# Designing a nanobody against a mycobacterial sigma factor region 4 protein

The target is an RNA polymerase sigma factor 70 region 4 type 2 domain-containing protein from Mycobacteriaceae.

Target sequence: MTTDDHARLSSASPTTPPGVAPNRARVATALAHLSTDHRALLRRAVYDGWSTTQIAADLQIAENTVKAQLHYALRTLQQTLRDMGTVL

Starting nanobody, numbered sequentially along the chain: QVQLQESGGGLVQAGGSLRLSCAASGSISGIIYMGWYRQAPGKQRELLASIYMFGGTEYADSVKDRFTISRDNAKNTVYLQINSLKPEDTAVYYCNSESLVLFYFLLAYWGQGTQVTVSS

Co-folded model of the target and the binder:
């Protein structure tokens, strides 16, 4: 797998609030906090571009269950990253 | 790259309402989160409301009875309806987005802010 160099945007505006400055190690750590199932689900939806309908059909579960699990995964990922930024 | 443009701020009397808008443009397909924050002079920035990629919303306790976040996917725009405004709601209101790119990076973007001034 080739690792791409991604140019980071400088948050140079003095009126722009500070944001999370992500890096690969921190994102990888936060993703590892998710269960294997939540991480795989999030990858399907966000990276692979599957709709919640497609995921529900593939897993043979209710679409509302897929949405609830994706919401939990996203909220958990975001909170983990914010906690890591706070410690640093 | 995502650009966020807030609008809808202004001067309003106490008890009034405003609808703030945040239009997102650019590389918007990776956005997993959008939120509204405010900052009054001399105070820390305060999270008000959040909306996640699949529709879930969350609110700060201080505003959950008066503020409503919503999204129009066709316009790539997130709204904050702010009702029953009080002078203490006077602040610059900021839109924020977070994108998960290549499943490797979480990138945060901020708008320039829109001023809300509530007179008594």
């Amino acid at each position: 797998m080739t690792t791409d160099d991604h140019a980071r945007l400088s948050s140079a505006s003095p009126t722009t609030p500070p944001g999370v400055a992500p890096n690969r190690a921190r994102v990888a750590t936060a993703l590892a906090h998710l269960s294997t199932d939540h991480r795989a689900l999030l990858r399907r939806a966000v990276y692979d571009g599957w709709s919640t309908t497609q995921i529900a059909a593939d897993l043979q579960i209710a679409e509302n269950t897929v949405k609830a699990q994706l919401h939990y995964a996203l909220r958990t990922l975001q909170q983990t990253l914010r906690d890591m930024g706070t410690v640093l | 790259q995502v650009q966020l443009q807030e609008s809808g701020g202004g001067l309003v009397q106490a008890g009034g309402s405003l609808r703030l808008s945040c239009a997102a443009s650019g590389s918007i397909s990776g956005i997993i989160y959008m939120g509204w924050y405010r900052q009054a002079p001399g105070k820390q920035r305060e999270l008000l409301a959040s909306i996640y990629m699949f529709g879930g919303t969350e609110y700060a306790d201080s505003v959950k009875d008066r503020f409503t976040i919503s999204r129009d996917n066709a316009k790539n725009t997130v709204y904050l309806q702010i009702n029953s405004l009080k002078p203490e709601d006077t602040a610059v209101y900021y839109c924020n987005s977070e994108s998960l790119v290549l499943f490797y990076f979480l990138l945060a973007y901020w708008g320039q802010g829109t001023q809300v001034t509530v007179s008594s």

All structures and binding effects here are computed, and however plausible, they are not measurements.

## The CDR2 region and its neighbors

Problem: How does the starting nanobody respond to Y52G in CDR2 together with Y104R in CDR3?

Solution: Computed binding goes down sharply. Binder Y52 lies against target H71, L74, R75 and Q78 and hydrogen-bonds to Q78, whereas glycine keeps no lasting contact. Binder Y104 rests on target R24, but arginine only grazes target V27, perhaps repelled by R24's like charge. The nanobody also repositions, and either change could be responsible.

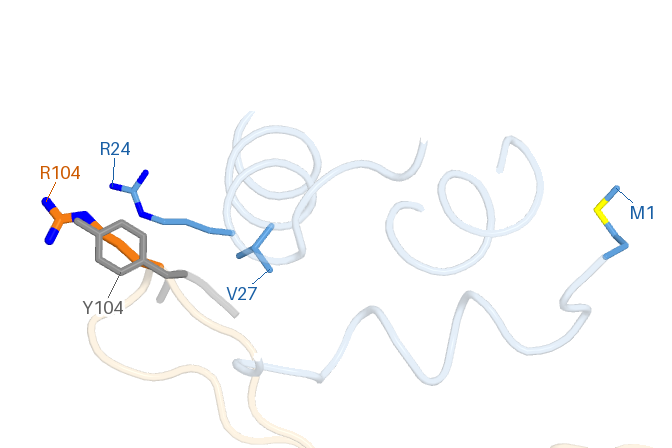
Y104R near target R24 and V27, with the old side chain gray, the new one orange and target residues blue. Throughout, dashed lines are the polar contacts of just the one model drawn; the description keeps to bonds found in a majority of the models.

Problem: What follows from Y52D combined with N96D in CDR3?

Solution: The variant ranks far lower and cannot be placed reliably on the target. Binder N96 has no stable target contact to lose, so suspicion falls on the short, charged aspartate replacing the ring, though this step does not isolate it.

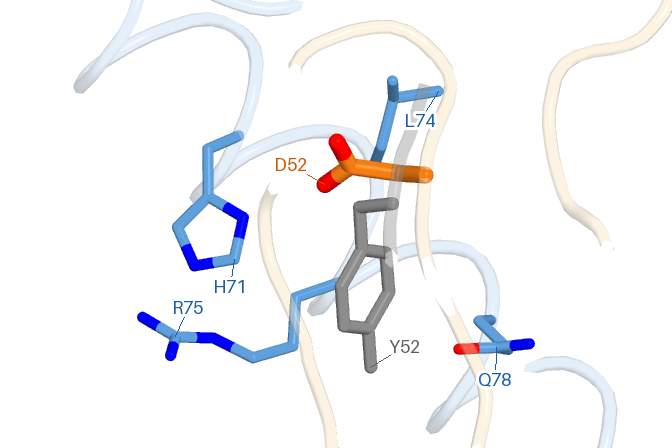
Y52D beside target H71, L74, R75 and Q78.

Problem: How do two hydrophobic changes, I32L in CDR1 and Y52I, fare?

Solution: They underperform badly in silico, leaving the binding geometry uncertain. In the parent sequence, binder I32 meets target V46 and L74. Both replacements alter shape, and isoleucine offers neither tyrosine's flat face nor its hydroxyl, so hydrophobicity alone seems insufficient.

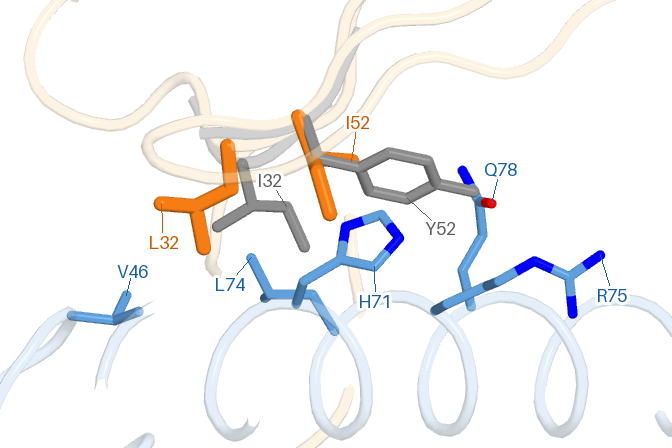
Y52I and I32L laid onto the earlier design's pose, with target V46, H71, L74, R75 and Q78.

Problem: What happens when CDR2 takes Y52E, G56Q and E58N at once?

Solution: This combination is predicted to be strongly deleterious, and no dependable complex emerges. Binder G56 only brushes target H71, but binder E58 forms a salt bridge with target R75. The variant gives up both that glutamate and the ring, and a new glutamate at 52 does not appear to compensate.

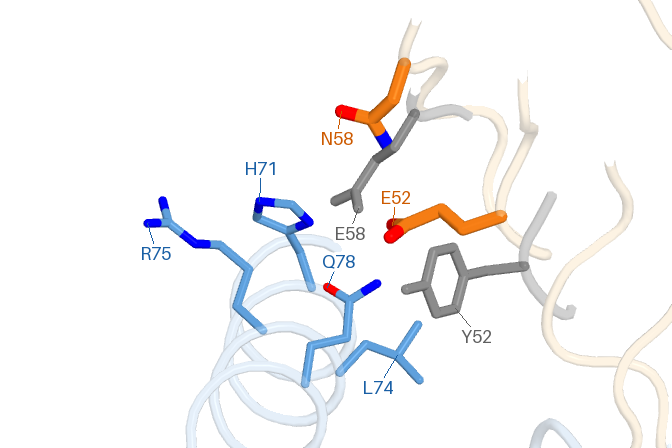
Y52E and E58N near target H71, L74, R75 and Q78.

Problem: What does I32T do on its own?

Solution: It scores below the parent sequence. Threonine still reaches target V46 and L74, although the nanobody settles differently. A smaller, more polar side chain probably covers this hydrophobic patch less well.

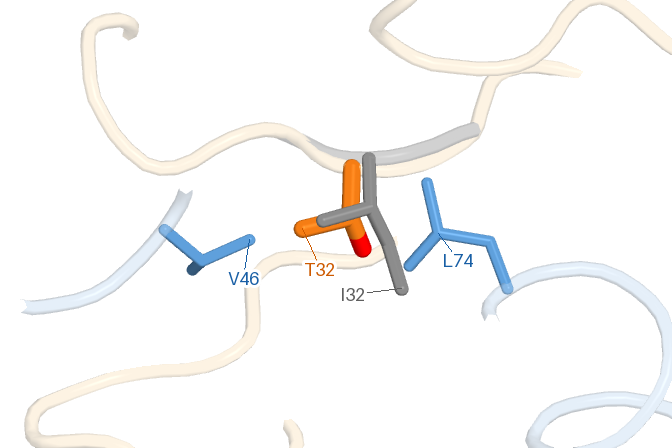
I32T next to target V46 and L74.

Problem: How does Y33R in CDR1, paired with F105Y in CDR3, compare?

Solution: The pair ranks lower. Binder Y33 leans on target Q78, which arginine hardly reaches in the altered arrangement. Tyrosine at 105 keeps phenylalanine's contact with target R24, making Y33R the likelier, though unproven, cause.

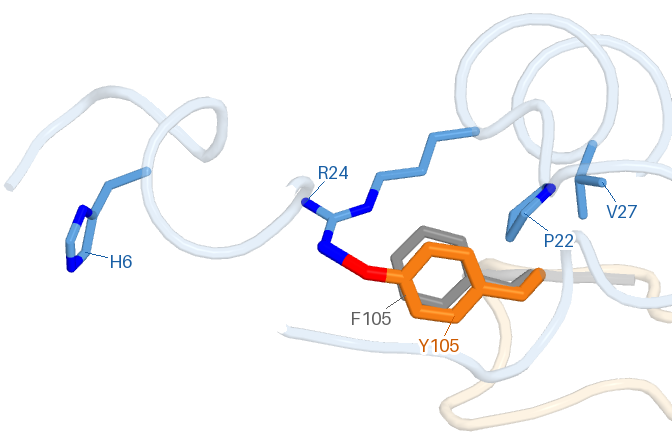
F105Y among target H6, P22, R24 and V27.

Problem: What is the effect of Y52H alone?

Solution: It is predicted to be roughly neutral, so the parent sequence stays. Histidine keeps a ring against target H71 and L74 and hydrogen-bonds to H71, but lets go of R75 and Q78. As the nanobody moves, its Y33 gains hydrogen bonds to the target backbone at L74 and Q78, while its E58 loses the salt bridge and its E98 loses a hydrogen bond to target Q78. These gains and losses may cancel.

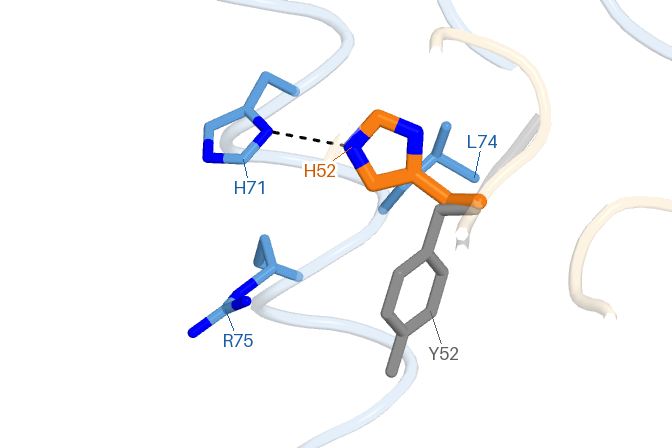
Y52H with target H71, L74 and R75, the old binder laid onto the new pose.

Problem: And what of Y52Q alone?

Solution: Computed binding falls steeply, and the nanobody has no trustworthy placement. Glutamine can hydrogen-bond, as tyrosine and histidine can, but it is flexible and lacks a ring. This isolated change suggests that the target helix from H71 to Q78 favors a flat aromatic partner.

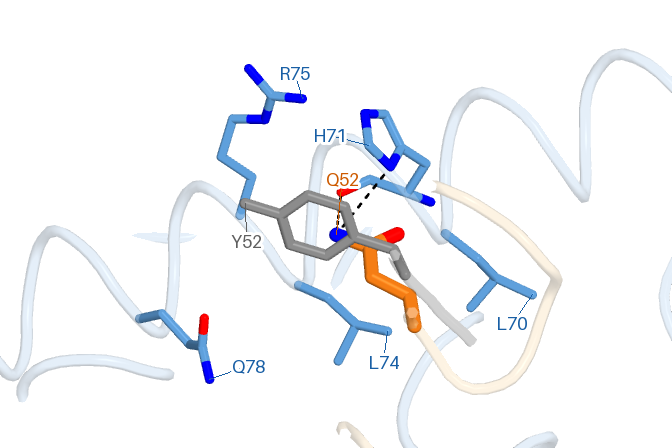
Y52Q near target L70, H71, L74, R75 and Q78.

## The CDR3 loop

Problem: How does the single change Y104E fare?

Solution: It outperforms the parent sequence in silico and is carried forward. Where tyrosine simply rests on target R24, glutamate forms a salt bridge with it, and the nanobody adjusts its position. Charge complementarity is a plausible explanation.

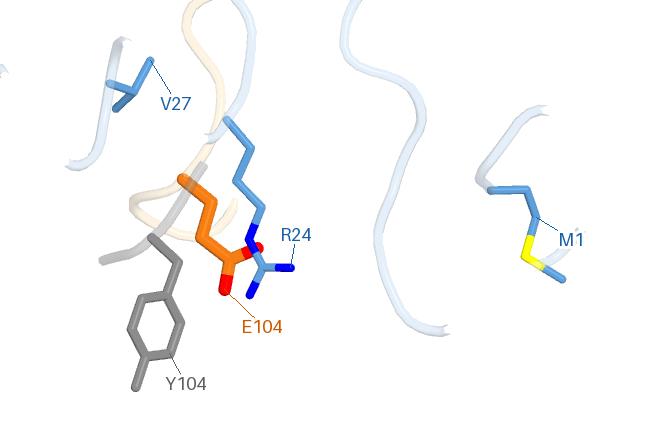
Y104E with target M1, R24 and V27.

Problem: With E104 in place, what does A108S do?

Solution: It ranks about level and is not kept. Neither alanine nor serine holds a lasting target contact here. The nanobody moves and its F103 picks up target R39, with no clear predicted benefit.

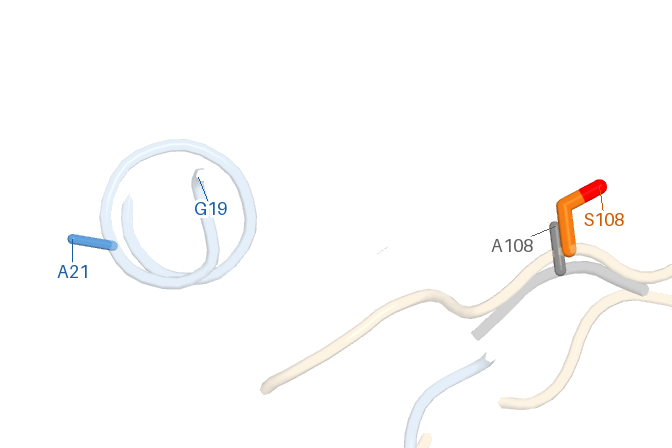
A108S near target G19 and A21.

Problem: What if A108S comes with G56A in CDR2 and L106Y in CDR3?

Solution: The trio scores above the parent sequence, and all three changes are kept. Alanine's methyl group turns a glancing contact with target H71 into a firmer one. Binder Y106 retains leucine's contact with target L81 and adds a hydrogen bond from its backbone to target N23. Binder L102 gains target Y47, while S108 only skims target H6, A7 and R8. Since A108S alone is neutral, the gain probably involves G56A, L106Y or both.

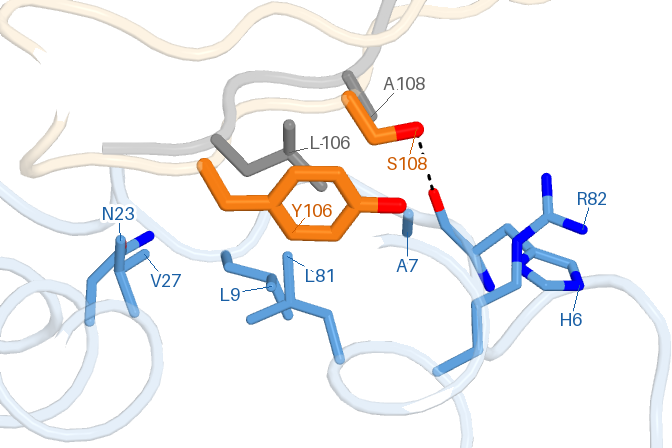
L106Y and A108S with target H6, A7, N23, V27 and L81.

## Across CDR2 and CDR3

Problem: How do the changes A56D and E104D compare with this parent sequence?

Solution: Computed binding holds about steady, and neither is adopted. Binder D56 adds a hydrogen bond to target H71. Binder D104 forms a salt bridge with target R24, which E104 only grazes in this parent's model. Possibly offsetting this, binder E58 loses a hydrogen bond to H71, binder L100 leaves target V46, and binder F105 trades R24 for target N23.

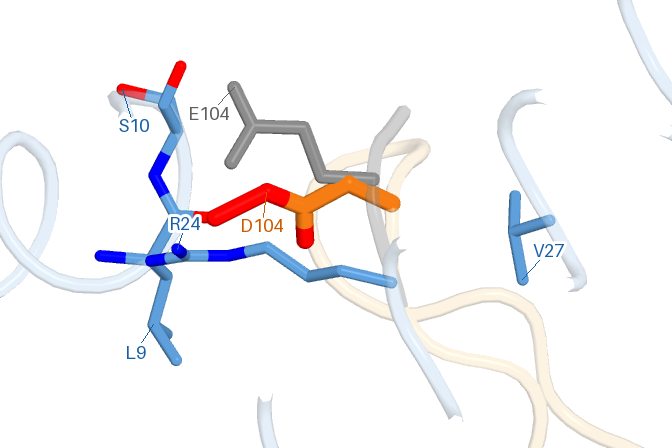
E104D near target L9, S10, R24 and V27.

Problem: What comes of Y52L and E58Q together with E98Y in CDR3?

Solution: The variant ranks far lower. Leucine retains target L74 and R75 but loses H71, Q78 and tyrosine's hydrogen bonds. Binder Q58 hydrogen-bonds to R75 without the former salt bridge. Binder Y98 abandons glutamate's polar links to target Q78 and R82 for target V87 and L88, and the nanobody reorients. Blame cannot be divided, but the result fits the earlier losses without a ring at 52.

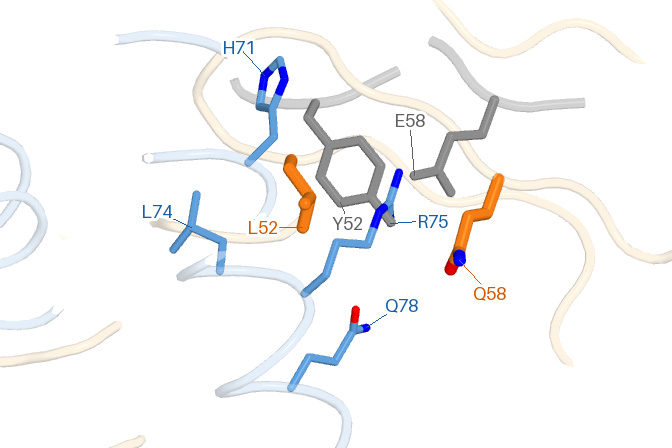
Y52L and E58Q beside target H71, L74, R75 and Q78.

Problem: What do E98Q and L107F, both in CDR3, bring?

Solution: Computed binding goes up, and both join the parent sequence. Glutamine keeps the hydrogen bond to target Q78 but gives up the salt bridge with R82. Binder F107, like leucine, stays marginal, brushing target H6 and N23. Meanwhile, binder Y106 gains target L77 and L88, and binder E58 settles against target H71. This added packing may explain the gain, though neither change can be credited alone.

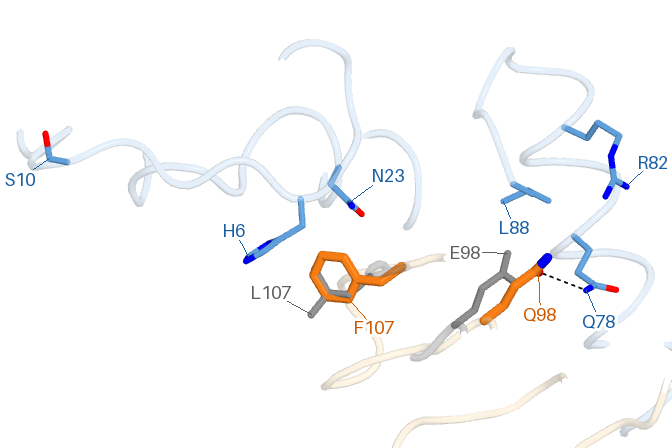
E98Q and L107F with target H6, N23, Q78, R82 and L88.

Problem: How does CDR3 respond to L100I, F103L and F105M?

Solution: The set underperforms in silico. Binder F103 spans target L31, R39, L42, R43 and Y47, whereas leucine misses L31 and R39 and picks up V46. Binder I100 and M105 keep the old contacts and add target L77 and N23, respectively. Elsewhere, binder F54 loses target L74, and binder Y106 loses L77. The smaller side chain at 103 may underfill its site, but it is not tested alone.

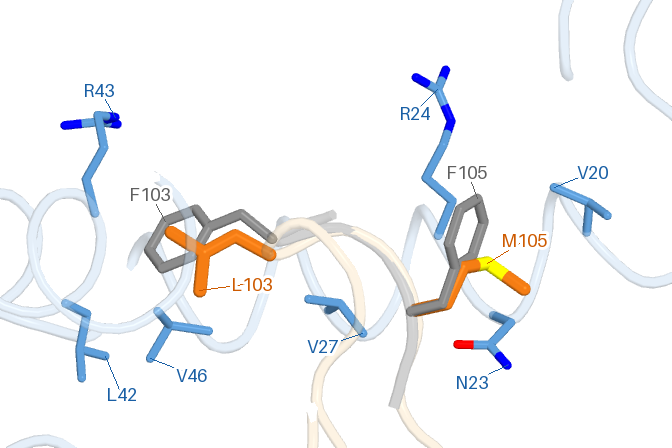
F103L and F105M with target V20, N23, R24, L42, R43 and V46.

Problem: What is the result of E104Q with F105Y?

Solution: The pair scores about the same, so the parent sequence is retained. Glutamine lies against target R24 without the salt bridge, and tyrosine preserves phenylalanine's contacts with target V20 and R24. A negative charge at 104 thus seems dispensable, at least alongside Y105.

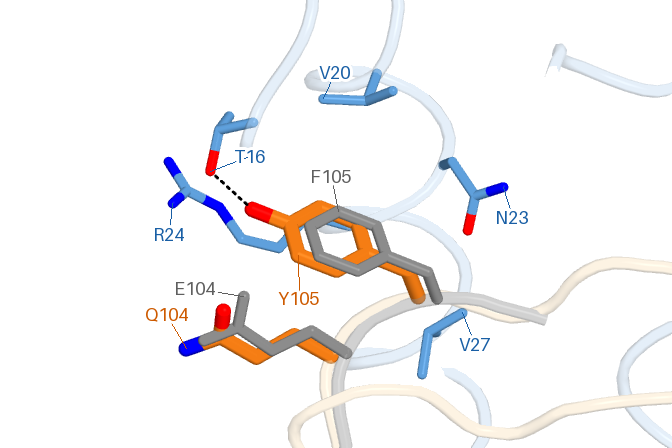
E104Q and F105Y near target V20, N23, R24 and V27.

## The whole interface

The best design carries G56A, E98Q, Y104E, L106Y, L107F and A108S. It ranks far higher than the starting nanobody, and its interface is predicted with confidence.

Final sequence: QVQLQESGGGLVQAGGSLRLSCAASGSISGIIYMGWYRQAPGKQRELLASIYMFGATEYADSVKDRFTISRDNAKNTVYLQINSLKPEDTAVYYCNSQSLVLFEFYFSYWGQGTQVTVSS

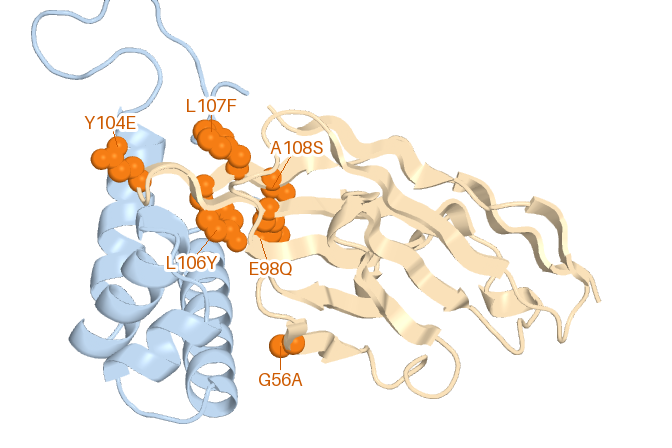
The final complex, with the target pale blue, the binder pale orange and side chains that differ from the start as orange spheres.

The predictions favor an aromatic ring at binder position 52, facing the target helix from H71 to Q78. Tyrosine and histidine both serve, while every variant without a ring ranks far lower, although only glutamine is tested alone. Around it, the preferred design puts hydrophobic I32 against target V46 and L74, A56 against H71, acidic E58 beside R75, and Q98 in a hydrogen bond with Q78. Binder F54, never varied, covers target A45, T52, L70 and L74.

In CDR3, the predictions favor keeping bulky F103 between target L31, R39, L42, R43 and Y47, an aromatic residue at 105 by target V20 and R24, and Y106 against target L77, L81 and L88. At 104, facing R24, glutamate outranks tyrosine, and aspartate and glutamine appear tolerable in the pairs tried.

Above all, the predictions argue against removing the ring at 52 or putting polar threonine at 32. Arginine at 33 or 104 and a smaller side chain at 103 also warrant caution, though that evidence comes only from combined changes.